# A Two-Strand, One-Helix Grip on Adenosine Specific Kinase

The surface in question belongs to a bacterial adenosine specific kinase, and it offers a binder three kinds of ground. There are exposed strands, spanning target residues H47 to L53, C73 to T79 and V83 to E89, whose backbones can pair with a partner strand. There are greasy patches built from F10, L12, F14, F49, F52, V62 and I66. And there are scattered charges: acidic E16, E71, E84 and E89, and basic R24 and R94.

The binder is a 63-residue miniprotein. Its first strand (R3 to R8) runs along target residues V85 to E89, with arginines reaching E84 and E89. Its second strand (H19 to Y25) pairs with both the H47 to L53 and the C73 to T79 stretches. Its helix lies over F10, F14, R24 and T65.

The structures are predicted, and so is every verdict on binding, which rests on a model's scoring of the interface and not on an experiment.

Target sequence: MVGTVPGIKFGLAFCEASGKRLVRRSGTDESLVEMACQNATNVGAGHSFFVFLGDGFFPVNVLNTIKAVPEVCRIFCATANPVEVLIAETDQGRGIVGVIDGFSPVGTESAEDIQWRKDLLRTIGYKL

Starting binder sequence: MVRLRRVRIPQRLGGKPPHPLVVQYKLRPREADRHRRPTEAELEELEDEAYRHILAAVAQASQ

## 1. Q24L + L55M

The first candidate changes strand 2 and the helix, and its predicted affinity falls. In the starting design, binder Q24 pairs backbone to backbone with target C73 and R74 and rests on F76. L24 keeps F76 and adds I96, but the pairing is gone. On the helix, L55 touches F10, L12 and S26, while M55 keeps only S26. The lost strand pairing may be the main cost, though the two mutations are not separated. The starting design remains the best design so far.

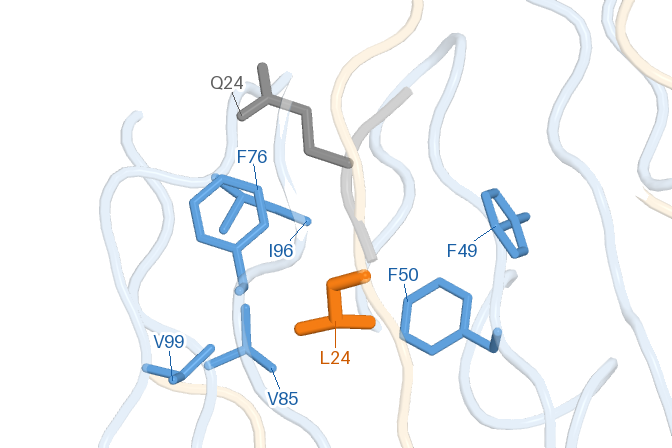
Binder Q24L, old side chain gray and new one orange, with target residues including F50, F76 and I96 in blue. Each close-up shows one of several predicted models, with close polar atoms joined by dashes; the text goes by what most predictions agree on, which may be fewer bonds.

## 2. I9K + R28K

This candidate puts lysine at two loop positions of the starting design. Predicted affinity falls. Binder I9 sits against target N39, F52, V83 and V85 and pairs with the V83 backbone; K9 has no lasting contact at all. R28 lies over P70 and E71, and K28 retains only P70. A charged lysine is probably a poor match for the greasy site that isoleucine fills. The starting design still leads.

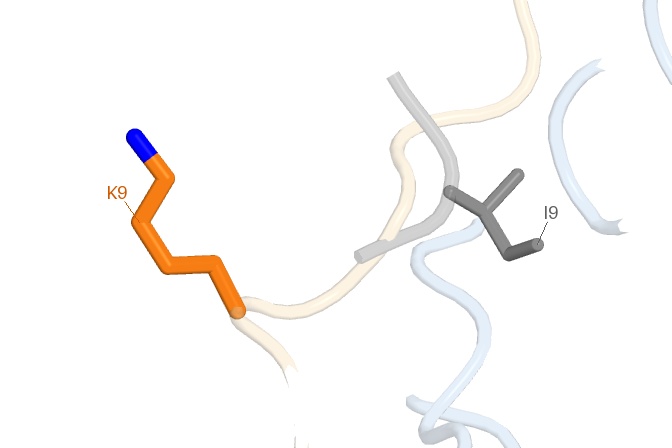
Binder I9K, where no target residue is close enough to be drawn.

## 3. K16R + L21K

One mutation swaps a basic loop residue for another; the second places a charge in strand 2. The result is a drop in predicted affinity. R16 settles against target D55, which K16 only grazes. L21 packs against V51, L53, V62 and A78; K21 keeps its backbone pairing with V51 but reaches only V62 and A78 with its side chain. The likely problem is a charged group among hydrophobic neighbours. The starting design is retained.

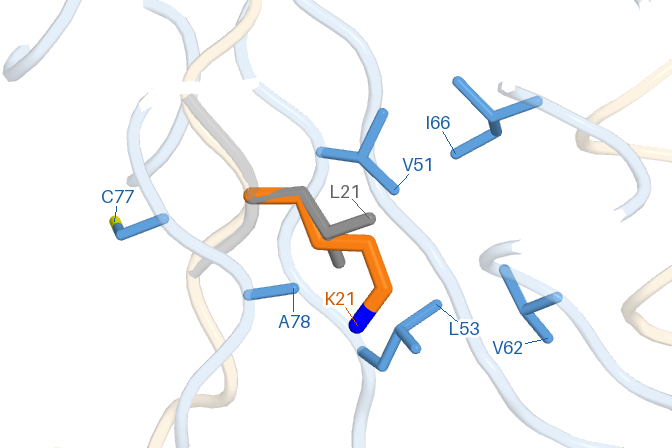
Binder L21K beside target residues V51, L53, V62 and A78.

## 4. Y25A + Y51S

Two tyrosines are cut down, one at the end of strand 2 and one on the helix. Predicted affinity falls sharply. Binder Y25 nestles among target F14, H47, S48 and F49, its side chain hydrogen-bonds to the backbone of C15, and its own backbone pairs with H47. A25 keeps only F49. Y51 covers F14 and R24, and S51 holds on to F14 alone. The loss of aromatic bulk plausibly explains the drop, but the candidate cannot divide the blame. The starting design stands.

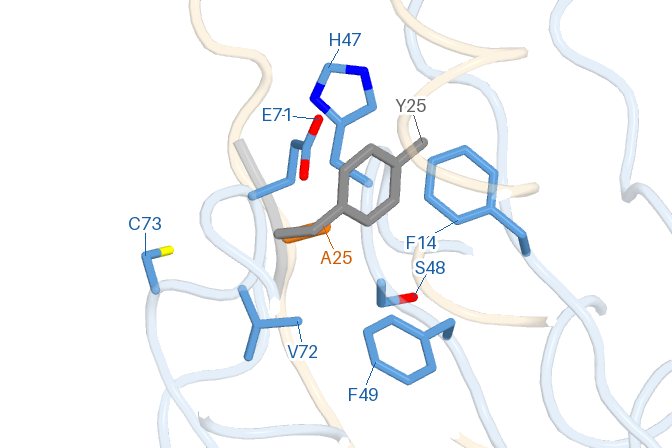
Binder Y25A with target residues F14, H47, S48 and F49.

## 5. V2R + V22W

A new charge near the start of the chain is joined by a large aromatic in the middle of strand 2. Predicted affinity falls sharply. R2 gains a contact with target T90. V22 packs on F50, F76 and C77 and pairs with the backbones of F76 and C77; W22 still meets F50 and F76, and adds V85 and I96, but both pairings disappear. The indole is perhaps too large for valine's place in the strand. The starting design is kept.

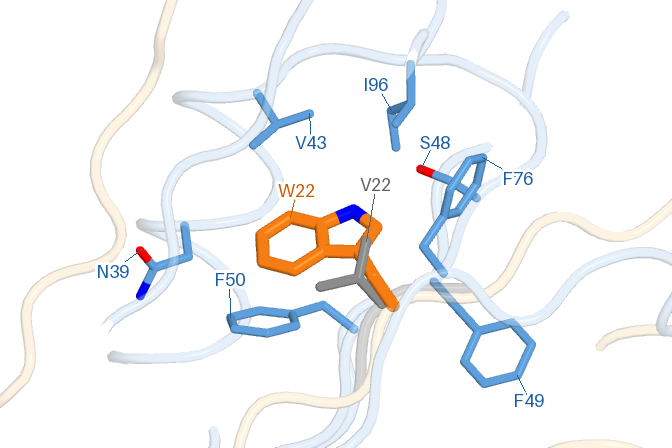
Binder V22W among target residues F50, F76 and I96.

## 6. R6F + E47Q

Here a charge is removed from strand 1 and another from the helix. Predicted affinity stays about level. Binder R6 forms a salt bridge with target E84 and packs on L86; F6 gives up the salt bridge, keeps L86 and adds I100. E47 lies on E16 and hydrogen-bonds to H47, while Q47 keeps only the E16 contact. New hydrophobic contact at position 6 may offset the lost charge pair. With no gain, the starting design carries on.

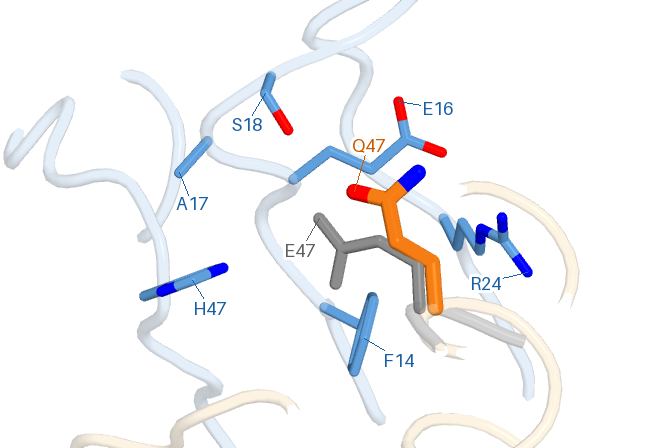
Binder E47Q near target residues E16, R24 and H47.

## 7. P18A + E47Q

The same helix mutation returns, now with a loop proline trimmed to alanine. Predicted affinity rises. A18 still touches target M35 and F52, as P18 does. Q47 loses the hydrogen bond to H47 but lies on both E16 and F14. Nearby, binder P10 gains a backbone hydrogen bond to N39, and the Q11 side chain gains one to the backbone of N81. Removing a negative charge beside acidic E16 could help, yet E47Q brought no gain alongside R6F, so the credit stays open. This candidate, with A18 and Q47, becomes the best design so far.

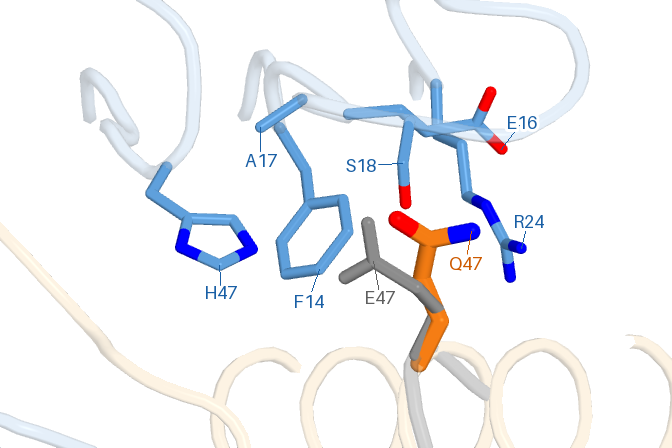
Binder E47Q with target residues F14, E16 and H47.

## 8. P20V + Y51L

Built on A18 and Q47, this candidate alters strand 2 and the helix. Predicted affinity rises again. V20 keeps target F52 and the backbone pairing with T79, though it gives up side-chain contact with T79 and V83. L51 still covers F14 and R24, but loses the tyrosine's hydrogen bond to the backbone of R25. The gain comes despite fewer direct contacts. Valine generally suits a strand better than proline, which may contribute, but the pair is untested apart. V20 and L51 are carried forward in the new best design so far.

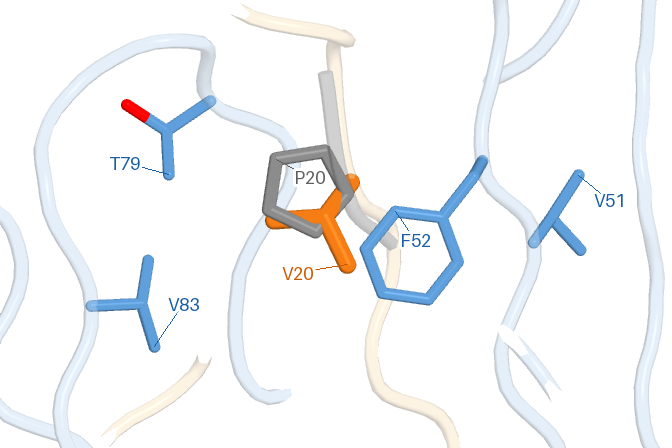
Binder P20V beside target residues F52, T79 and V83.

## 9. Y25W + A61G

One aromatic replaces another on strand 2, and a helix alanine loses its methyl group. Predicted affinity is essentially unchanged. W25 keeps target F14, H47, S48 and F49, the backbone pairing with H47 and the side-chain hydrogen bond to the backbone of C15, and adds one to that of S48; it leaves E71. G61 only grazes N61 and V62, where A61 packs. Both aromatics seem able to fill the site at position 25. The best design so far does not change.

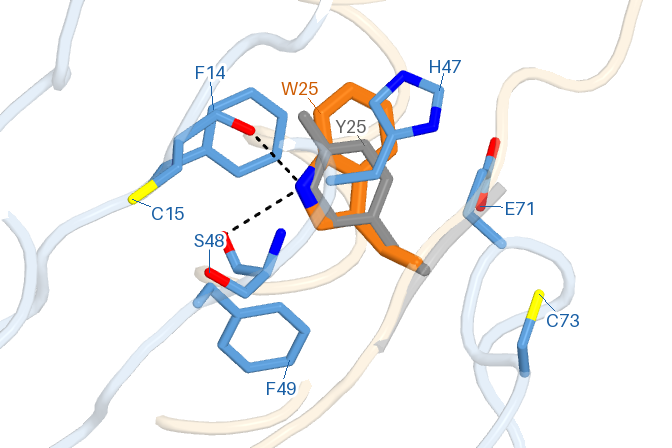
Binder Y25W surrounded by target residues F14, C15, H47 and S48.

## 10. H19F + Q63A

A strand histidine becomes phenylalanine, and the last residue becomes alanine. Predicted affinity holds steady. F19 keeps the backbone pairing with target L53 and the contacts with L53, P59, A78 and T79, and adds A80. It loses the histidine side chain's hydrogen bonds to the backbones of A78 and T79. A63 pairs with the G56 backbone, where Q63 has no settled contact. Extra greasy contact may make up for the lost polar ones. H19 and Q63 stay.

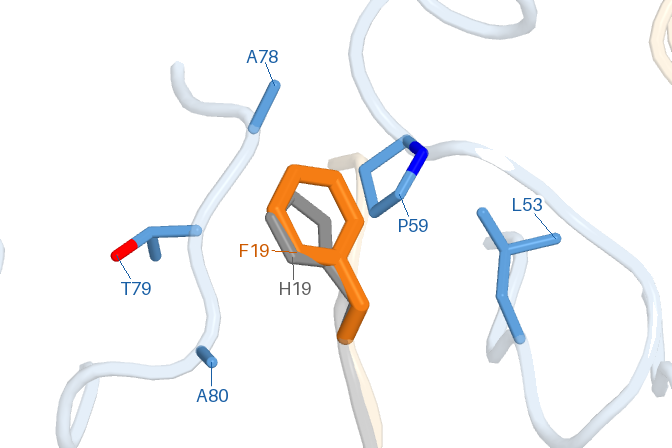
Binder H19F over target residues L53, P59, A78 and T79.

## 11. M1G + L21F

This candidate trims the first residue and enlarges a strand leucine. Predicted affinity barely moves. Position 1 grazes target E89 and T90 with either residue. F21 retains all of L21's contacts, with V51, L53, V62 and A78, and adds P59, L63 and I66. The site evidently tolerates a hydrophobic ring, though the added contact brings no clear predicted benefit. M1 and L21 remain in the best design so far.

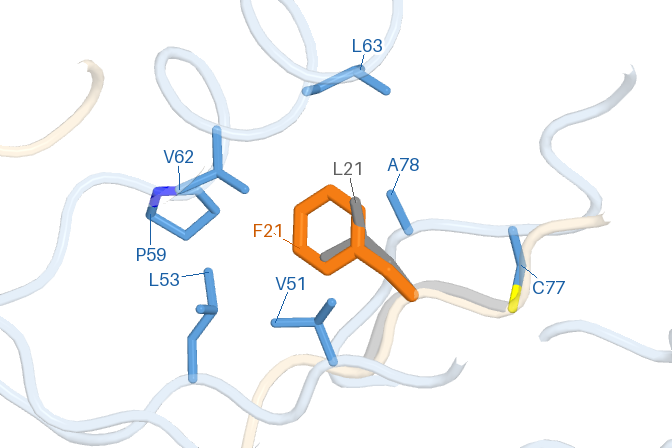
Binder L21F against target residues V51, L53, V62 and L63.

## 12. H19F + L21F

The two strand phenylalanines now appear together. Predicted affinity again stays about the same. F19 gains target A80 but loses its polar links to the backbones of A78 and T79; F21 gains L63 and I66. Both keep their backbone pairings. Elsewhere, binder E49 drifts close to E71, a like charge. The greasy surroundings probably accommodate both rings without rewarding them. The best design so far keeps H19 and L21.

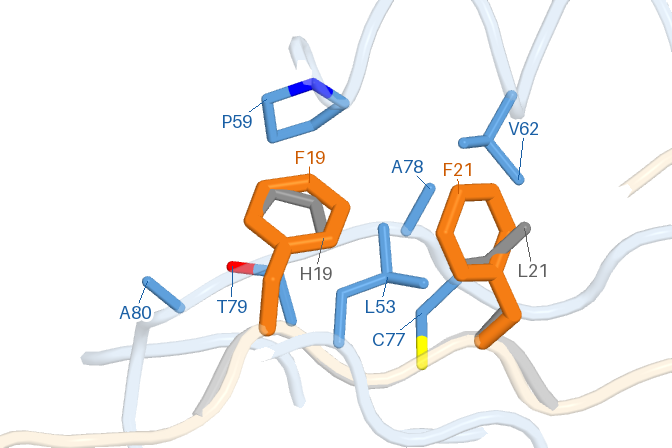
Binder L21F and H19F with target residues L53, P59, V62 and A78.

## 13. Q11L + Y25L

A loop glutamine and the strand tyrosine both become leucine. Predicted affinity falls sharply. The Q11 side chain hydrogen-bonds to the backbones of target A80 and N81; L11 merely packs on those residues and leaves F52. L25 keeps F14, H47, F49 and E71, gains V72 and preserves the backbone pairing with H47, but loses S48 and the hydrogen bond to the C15 backbone. Lost polar contacts may drive the fall, with each mutation's share unknown. Q11 and Y25 stay in place.

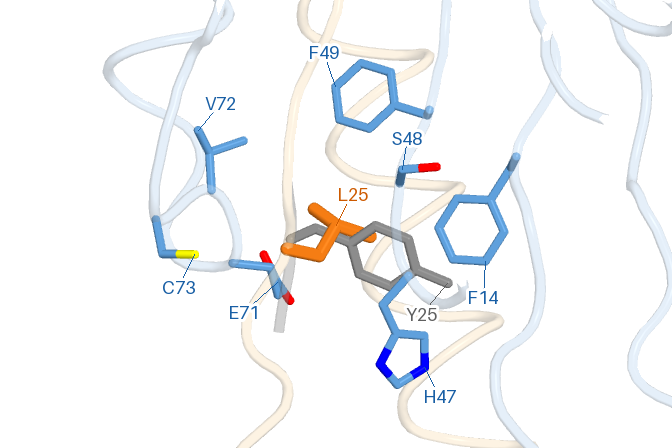
Binder Y25L near target residues F14, H47, F49 and V72.

## 14. Q47N + E49D

Two helix side chains are shortened with their chemical character kept. Predicted affinity remains about level. N47 touches target E16, as Q47 does, and also F14. D49, like E49, only skims E71. Since polarity and charge are preserved, a small effect is unsurprising. The best design so far passes on unaltered.

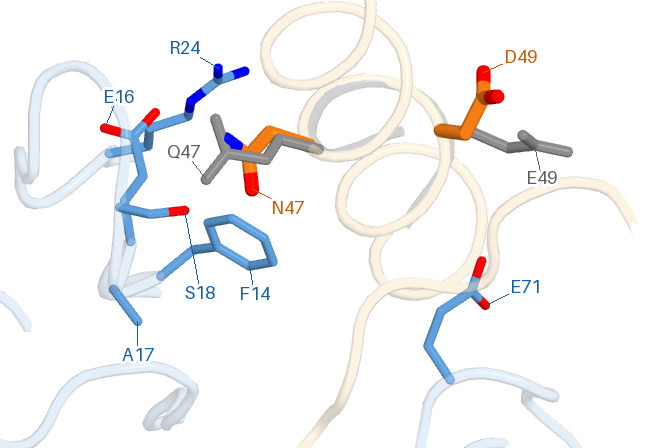
Binder Q47N and E49D near target residues F14, E16 and E71.

## 15. V22W + A57Q

Tryptophan returns at position 22, this time with a longer helix residue at 57. Predicted affinity falls sharply. W22 keeps both backbone pairings, with target F76 and C77, and adds V43, V85, I96 and V99. Q57 keeps its backbone hydrogen bond to T65 but trades I66 for V69. Neighbouring L21 loses V51 and L53. The bulk of tryptophan may disturb its surroundings even when the strand stays paired. V22 and A57 are retained.

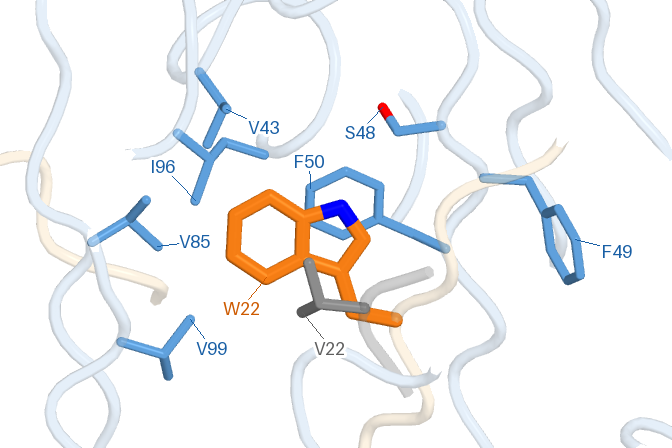
Binder V22W with target residues V43, F50, V85 and I96.

## 16. V20Y + I54Y

Tyrosine enters strand 2 and the helix at once. Predicted affinity falls sharply, although both residues gain contacts. Y20 adds target T79, A80 and V83, plus side-chain hydrogen bonds to the backbones of N81 and V83. Y54 adds V69, E71 and V72, with a hydrogen bond to the E71 backbone. Meanwhile, binder Q11 and A18 both lose F52. Crowding by the larger side chains is possible, but the contacts do not fully account for so large a drop. V20 and I54 remain.

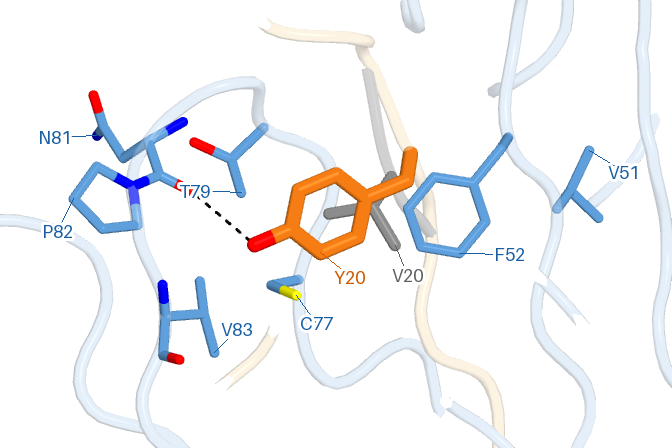
Binder V20Y beside target residues F52, T79, N81 and V83.

## 17. P17M + V58L

A loop proline becomes methionine, and a helix valine becomes leucine. Predicted affinity is about the same. M17 packs on target P82, whereas P17 only brushes A80. L58 keeps F10, leaves F57 and gains V51 and I66. One hydrophobic side chain replacing another may explain the small effect. Neither mutation is adopted.

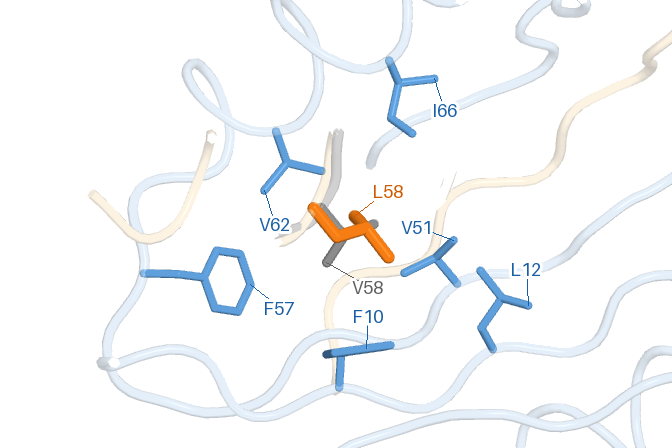
Binder V58L with target residues F10, V51, F57 and I66.

The best design overall is therefore the candidate from section 8, which carries P18A, E47Q, P20V and Y51L. Its predicted affinity is far above that of the starting design.

Final binder sequence: MVRLRRVRIPQRLGGKPAHVLVVQYKLRPREADRHRRPTEAELEELQDEALRHILAAVAQASQ

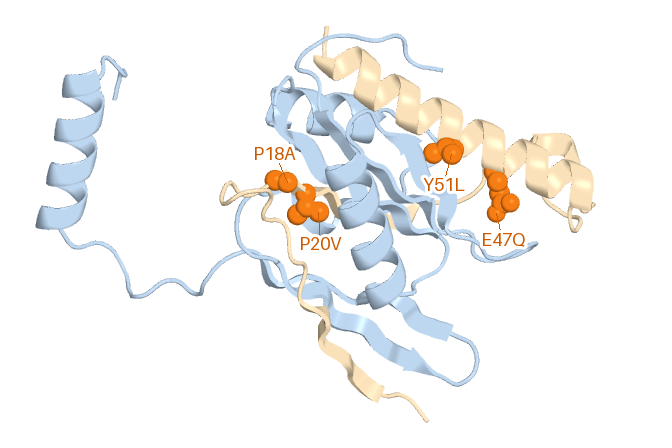
The whole final complex, target pale blue and binder pale orange, with the side chains that differ from the start as orange spheres.

## What this target wants from a binder

The predictions favor a binder whose strand 2 stays paired and well fitted. Position 22 should stay small and hydrophobic: tryptophan goes with a sharp predicted loss beside two different partners, with or without backbone pairing. Position 25 calls for an aromatic, tyrosine or tryptophan, against F14, H47 and F49; alanine and leucine both appear in steep falls, though never alone. Position 21 accepts leucine or phenylalanine, while lysine accompanies a loss. Position 19 takes histidine or phenylalanine.

At position 20, valine belongs to an improved pair and tyrosine to a much weaker one. Position 9 appears to want a hydrophobic side chain, and position 24 a residue that preserves the pairing with C73 and R74, each judged from a single paired candidate.

On the helix, leucine at 51 suits F14 and R24, and an uncharged polar residue at 47 sits acceptably beside E16. Arginines on strand 1 answer E84 and E89, though R6 looks replaceable. What to avoid is charge in the greasy sites, bulk in the middle of strand 2, and the assumption that more contacts mean tighter predicted binding.